# Side-chain replacements in a nanobody designed against a DUF3263 domain-containing protein

The target was a DUF3263 domain-containing protein from *Galactobacter caseinivorans*.

Target sequence: MGGGADVDEPVESEAKGPLKAGLSALDQAMLDLEARSSQRPGAKQETIRSTLHMTSAQFYQRLNALIDTEAALAYAPMLVRRLRASREGRLRVPGRPTSG

Starting nanobody, numbered sequentially: QVQLQESGGGLVQAGGSLRLSCAAAGRISSINSVGWFRQAPGKEREFVGTMRWSDGSTYYADSVKGRFIISRDNAKNTVYLQMNSLKPEDTAVYYCAAEVLRSGAAPFRQYWGQGTQVTVSS

In silico complex, binder last:
């Protein structure tokens, strides 16, 4: 009765199909690129085209929809909440006058 | 490759205050954001607040806005959660988390501390 395999049996890869897939590889790449966005606008636009094969307009339209999904929130909960808050003008920025 | 260690949890009376600490070690230059989450018994882990590493901007869940303040000590690579006007509903295990965008082909990742218990008695 010597079975040392009494823990960790989580290999249900078949169950990871569409029901558990929250975010495509492209969606993840979009979020990752946005997290790095300290680049100049032109450099960012070129990175979007060369890496993701879409225009900047397509990227931002798709990103805006993506950050409203539960899958994106689960993938990068702090990034997504920050992006939503920034879109809605609700970030607290240090050193800003307290007019808002 | 980021290690997080929370501290400062404990028992506190309603209306009281507590400050949690989250010390970050490892490849901390890759941290994009640090934040706090909490999990009460029988409930899903919920977001409390986050701070962007580069500019210090913050965002909080509505349930804690105005009562909780995230701050950072750059010299110590430590993030704090100042919790004021505590309520019994704030009772939970509090987790520090770091969101890291690794260089190269590695995907965007989150690292979690082990949690610290906060208990608010009425």
């Amino acid at each position: 009765m010597g079975g040392g395999a009494d823990v960790d049996e989580p290999v249900e890869s078949e169950a990871k199909g569409p029901l558990k897939a929250g975010l495509s590889a492209l969606d993840q790449a979009m979020l990752d690129l946005e997290a790095r966005s300290s680049q100049r606008p032109g450099a960012k636009q070129e990175t979007i085209r060369s890496t993701l094969h879409m225009t900047s307009a397509q990227f931002y339209q798709r990103l805006n929809a993506l950050i409203d999904t539960e899958a994106a929130l689960a993938y990068a909960p702090m990034l997504v909440r920050r992006l939503r808050a920034s879109r809605e003008g609700r970030l607290r920025v240090p050193g800003r006058p307290t007019s808002g | 490759q980021v290690q997080l260690q929370e501290s400062g949890g404990g028992l506190v009376q309603a209306g009281g205050s507590l400050r949690l600490s989250c010390a970050a070690a490892g490849r901390i230059s890759s941290i994009n954001s640090v934040g706090w989450f909490r999990q009460a018994p029988g409930k899903e882990r919920e977001f409390v607040g986050t701070m962007r590493w580069s500019d210090g901007s913050t965002y909080y869940a509505d349930s804690v806005k105005g009562r909780f303040i995230i701050s950072r000590d750059n010299a110590k690579n430590t993030v704090y959660l100042q919790m004021n006007s505590l309520k019994p509903e704030d009772t939970a295990v509090y987790y520090c988390a770091a969101e890291v965008l690794r260089s190269g082909a590695a995907p965007f990742r989150q690292y979690w501390g082990q949690g610290t218990q906060v208990t608010v008695s009425s």

All structures and binding outcomes below were computed rather than measured.

## F108L

With F108L in CDR3, predicted binding went up. Phe108 had rested against target Asp32, Ala35, Tyr75, Ala76 and Leu79. The smaller leucine retained Ala35, Tyr75 and the backbone hydrogen bond to Tyr75, and added one to Asp32. Binder Ala106 also gained a backbone bond to target Arg36, suggesting that the loop seated more closely. This variant became the parent sequence.

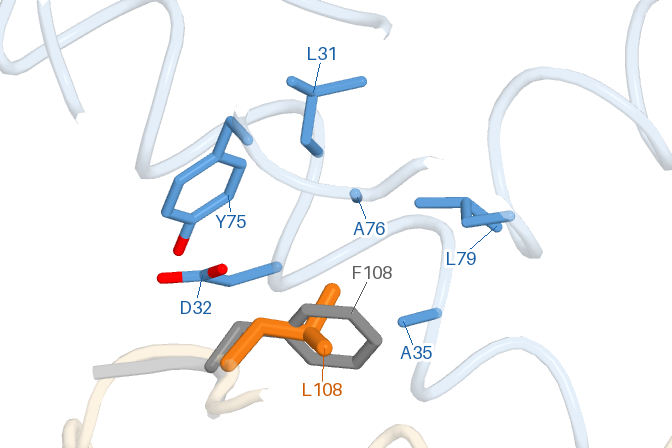
F108L beside target Asp32, Ala35 and Tyr75, with the old side chain gray, the new one orange and target residues blue. Here and below, any dashes link polar atoms that lie close in one sampled model; some don't hold up in repeat predictions, and the text doesn't count them.

## T58I

Predicted binding after T58I was essentially unchanged. This CDR2 position hydrogen-bonded to target Arg92 backbone to backbone, which isoleucine did equally well. Binder Tyr59 lost its hydrogen bond to target Arg90 at no evident cost. The parent sequence was retained.

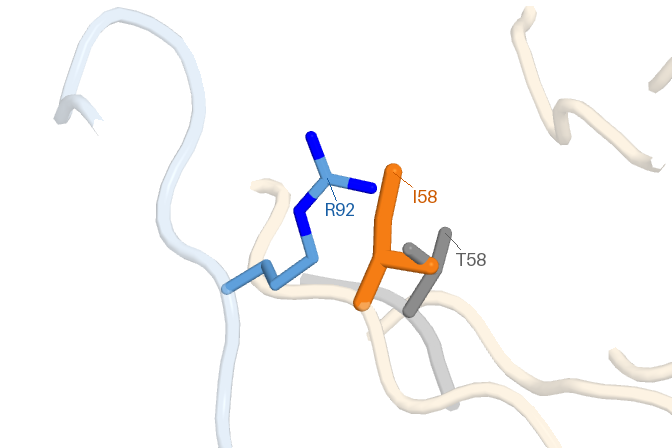
T58I beside target Arg92.

## L101G, L108F and Q110D

These CDR3 replacements were predicted to be strongly affinity-reducing and were discarded. Leu101 had contacted target Ala35 and Arg36, Leu108 target Ala35 and Tyr75, and Gln110 target Pro77. The variant could not be placed reliably, and no single replacement could be blamed.

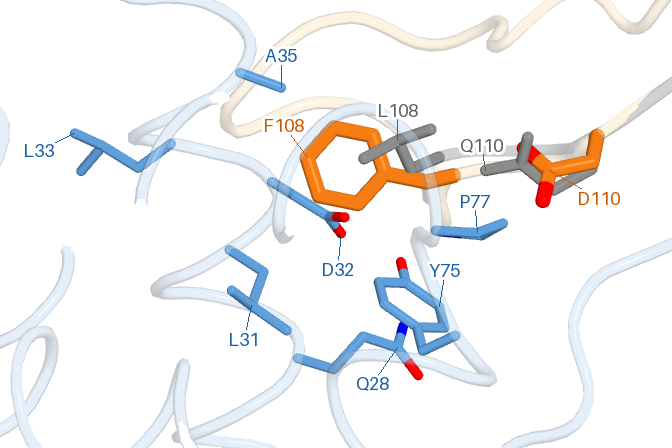
L108F and Q110D overlaid on the parent pose near target Asp32, Tyr75 and Pro77.

## S57Q

Versus the parent sequence, S57Q was predicted to bind about equally well. In CDR2, Ser57 had lain against target Leu91 and Val93, whereas the longer glutamine kept only Leu91. The Val93 contact thus appeared dispensable. The replacement was not adopted.

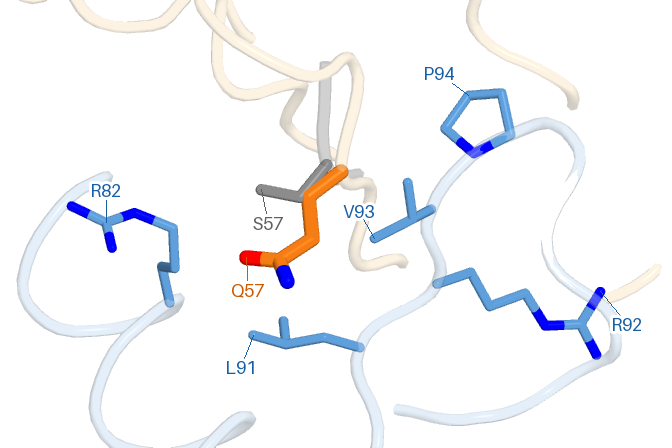
S57Q near target Leu91 and Val93.

## S33H

After S33H in CDR1, the binder was expected to hold the target more loosely. Serine had contacted target Met78, but histidine met Arg82 instead, and the pose shifted. Binder Glu99 gained a salt bridge to Arg82, while binder Thr50 lost Met78 and binder Arg52 lost Arg82. The ring was probably too bulky here, and Ser33 was kept.

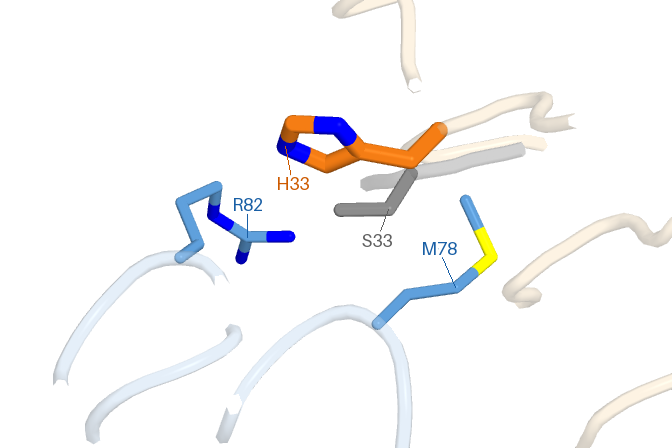
S33H near target Met78 and Arg82.

## S33V, E99P and S103G

This combination was flagged as probably far looser than the parent sequence. It gave no dependable pose and was dropped. Binder Ser33 had contacted target Met78, and Ser103 in CDR3 had only grazed target Arg36. Glu99, also in CDR3, had hydrogen-bonded to the backbone of target Met78 and Leu79, which a proline side chain cannot do, although that effect was not isolated.

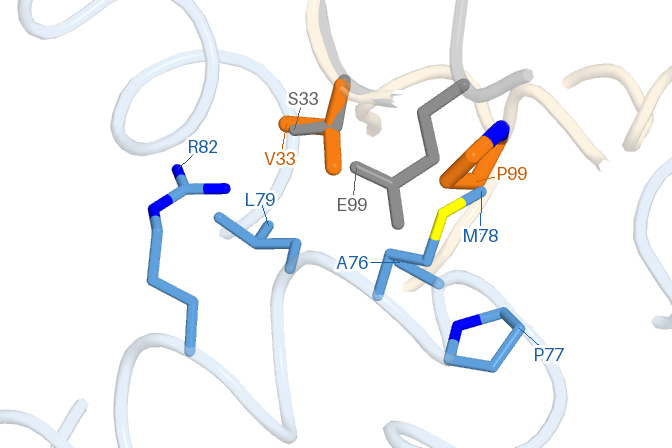
E99P and S33V overlaid on the parent pose near target Met78, Leu79 and Arg82.

## G35V

With G35V in CDR1, predicted binding fell sharply. Gly35 had made only marginal contact with target Met78, and no credible complex was obtained with valine. The absence of a side chain may have left room for the methionine. Glycine was retained.

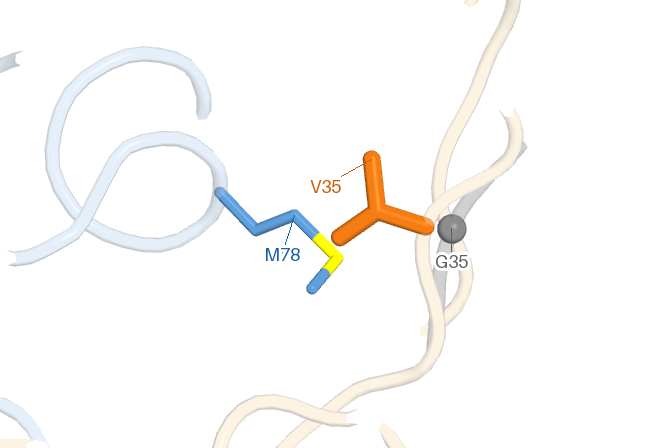
G35V overlaid on the parent pose beside target Met78.

## A98L

Predicted binding improved after A98L in CDR3. Alanine and leucine both merely brushed target Met78, so the contacts did not explain the gain. The variant, carrying F108L and A98L, became the parent sequence.

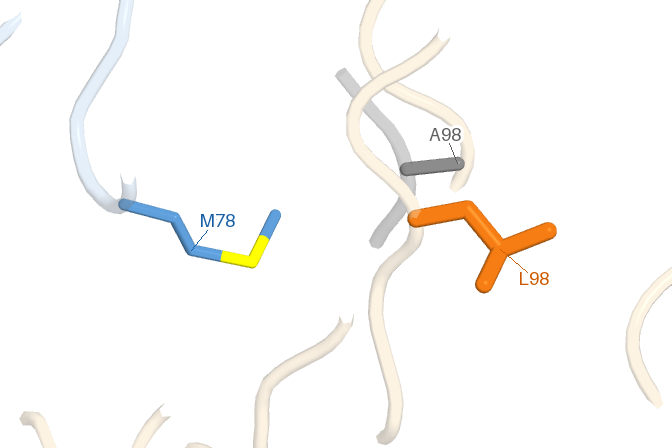
A98L near target Met78.

## S57Q, T58I and L108F

Together, these replacements were predicted to be roughly affinity-neutral. In CDR2, Gln57 left target Leu91 and Val93, and Ile58 lost the backbone bond to Arg92. In CDR3, Phe108 recovered its broader footprint but lacked the bond to target Asp32. New hydrogen bonds from binder Asn32 to target Ala35 and Arg82 may have offset the losses. The parent sequence stood.

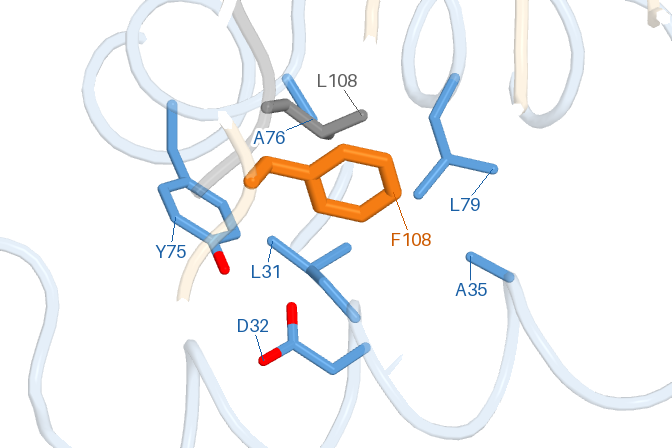
L108F among target Asp32, Ala35, Tyr75, Ala76 and Leu79.

## L101G

Versus the parent sequence, L101G was predicted to bind worse. The CDR3 leucine had covered target Ala35 and Arg36, while glycine scarcely reached Arg36. Binder Ala106 lost its bond to Arg36, and binder Asp62 its salt bridge to target Arg90. Leucine's nonpolar bulk probably steadied the loop, and it was kept.

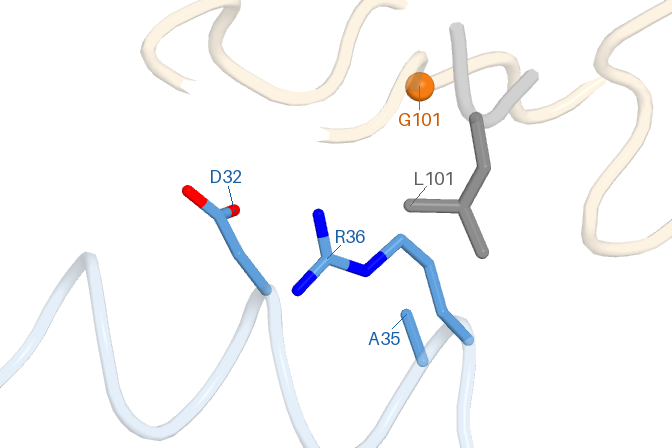
L101G near target Asp32, Ala35 and Arg36.

## G56H, S57F and R109K

After these replacements, the binder was expected to hold the target less tightly. In CDR2, His56 lost glycine's faint contact with target Pro94, and Phe57 exchanged target Leu91 and Val93 for Arg82. Position 109 in CDR3 made no lasting contact with either side chain. The pose shifted, and binder Thr58, Tyr59 and Asp62 lost contacts with target Arg92 or Arg90. The two added rings may have displaced CDR2, but neither was tested alone. The variant was set aside.

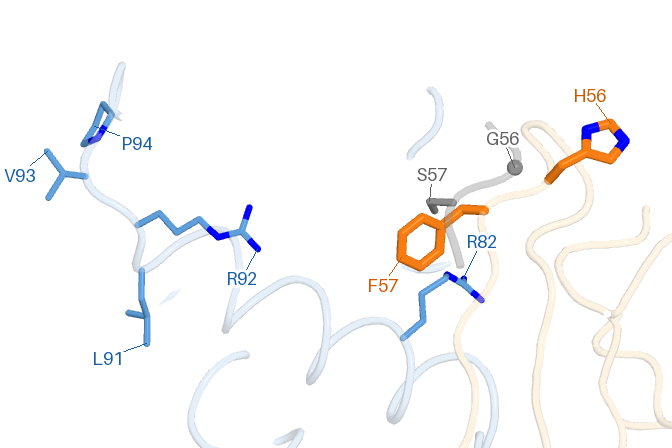
S57F and G56H near target Arg82, Leu91, Val93 and Pro94.

## E99M

E99M was flagged as probably much looser than the parent sequence, and it yielded no trustworthy pose. Binder Glu99 had lain against target Met78 and Leu79 and hydrogen-bonded to the Leu79 backbone. Methionine offers similar length but no carboxylate, suggesting that the polar bond mattered more than bulk. Glutamate was retained.

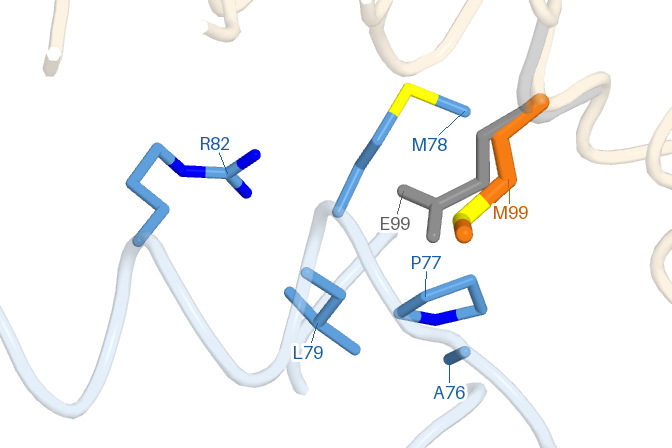
E99M overlaid on the parent pose near target Met78 and Leu79.

## G35H

With G35H, predicted binding dropped steeply. As with valine, no reliable pose emerged once this CDR1 glycine beside target Met78 was replaced. Two chemically different side chains behaving alike pointed to a lack of space or a backbone that needs glycine. Gly35 stayed.

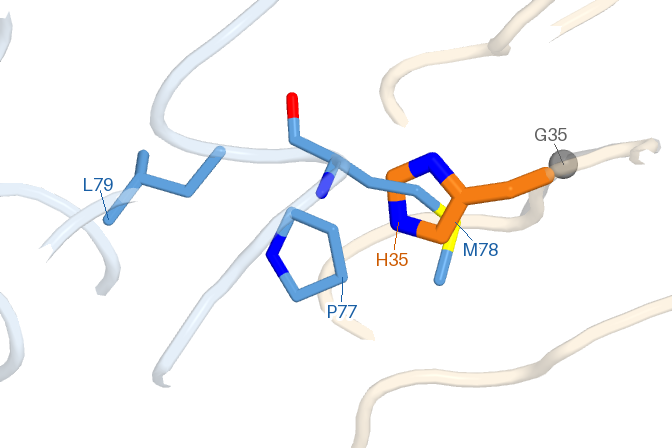
G35H overlaid on the parent pose near target Pro77, Met78 and Leu79.

## R52D

Predicted binding was greatly reduced after R52D in CDR2. Arg52 had rested against target Arg82 despite their like charges. Aspartate kept a hydrogen bond to target Ser37 but lost Arg82. The pose shifted, and binder Ser33 and Thr50 both left target Met78. Arginine's long side chain apparently contributed more than the repulsion cost, and it was kept.

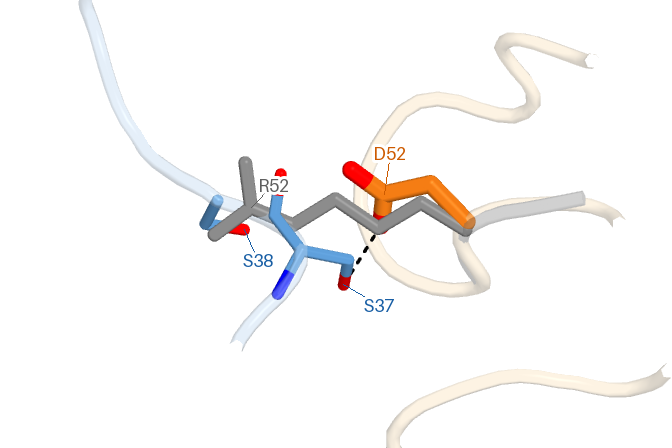
R52D near target Ser37 and Ser38, with the parent binder overlaid on the new pose.

## R52S, E99A and Q110W

This set was predicted to be strongly affinity-reducing and was not carried forward. It removed the binder arginine beside target Arg82 and the glutamate bonded to target Leu79, and introduced a large ring where binder Gln110 had met target Pro77. The complex could not be modelled with confidence, and the individual effects remained unresolved.

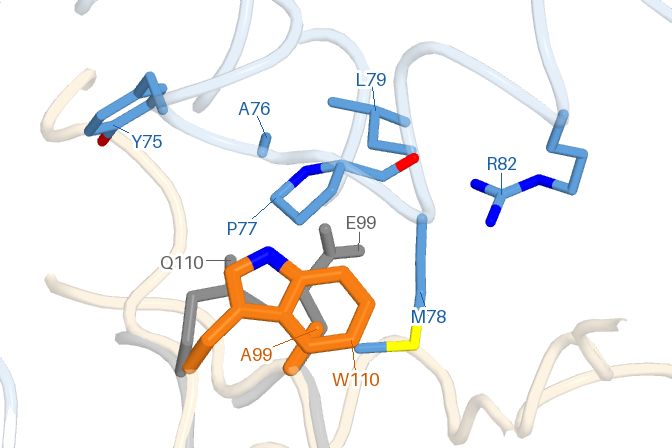
Q110W and E99A overlaid on the parent pose near target Tyr75, Pro77 and Met78.

## N32A, L98A and A106S

Versus the parent sequence, this variant was predicted to bind better, and it was adopted. Ala32 in CDR1 preserved asparagine's contact with target Ala35, and the restored Ala98 in CDR3 still only brushed Met78. Binder Ser106, with its added hydroxyl, hydrogen-bonded to target Asp32 in place of alanine's backbone bond to Arg36. Binder Ser54 gained contact with target Ser37, and Glu99 regained its bond to the Met78 backbone. The gain could not be assigned to one replacement.

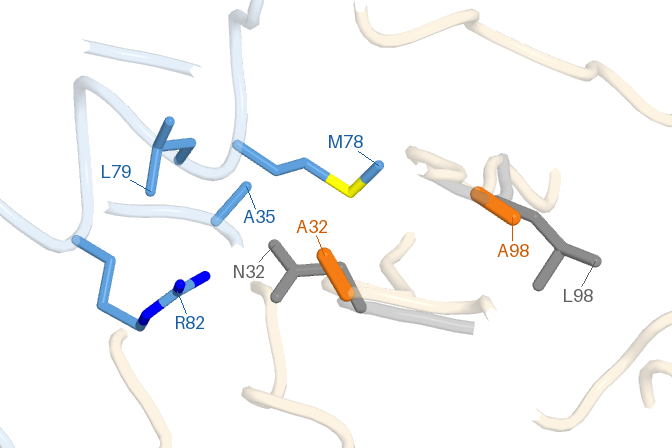
N32A and L98A near target Ala35 and Met78.

## Final design and target preferences

The best design carried N32A, A106S and F108L. It had a confidently modelled interface and was predicted to bind far better than the starting nanobody.

Final sequence: QVQLQESGGGLVQAGGSLRLSCAAAGRISSIASVGWFRQAPGKEREFVGTMRWSDGSTYYADSVKGRFIISRDNAKNTVYLQMNSLKPEDTAVYYCAAEVLRSGASPLRQYWGQGTQVTVSS

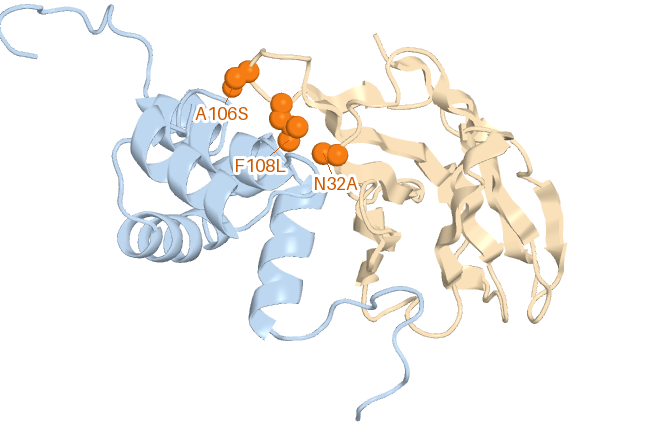
The final complex, with the target pale blue, the binder pale orange and side chains differing from the start as orange spheres.

The predictions favored enclosing target Met78 with binder Ser33, Phe37, Thr50 and Ala97, leaving Gly35 without a side chain, and using Glu99 to bond to the Met78 and Leu79 backbone. Around target Asp32, Ala35, Arg36 and Tyr75, they favored aliphatic leucines at binder positions 101 and 108, with Ser106 as a polar partner, though it was tested only in combination.

Binder Gln110 lay against target Pro77, the long Arg52 against Arg82, and the aromatic Phe47 and Tyr59 against Arg81. Binder positions 57 and 58 tolerated glutamine and isoleucine, respectively.

The models disfavored added bulk at binder positions 33 and 35, loss of the Glu99 carboxylate, removal of the Leu101 side chain, and a short acidic residue at position 52, despite the nearby target arginine.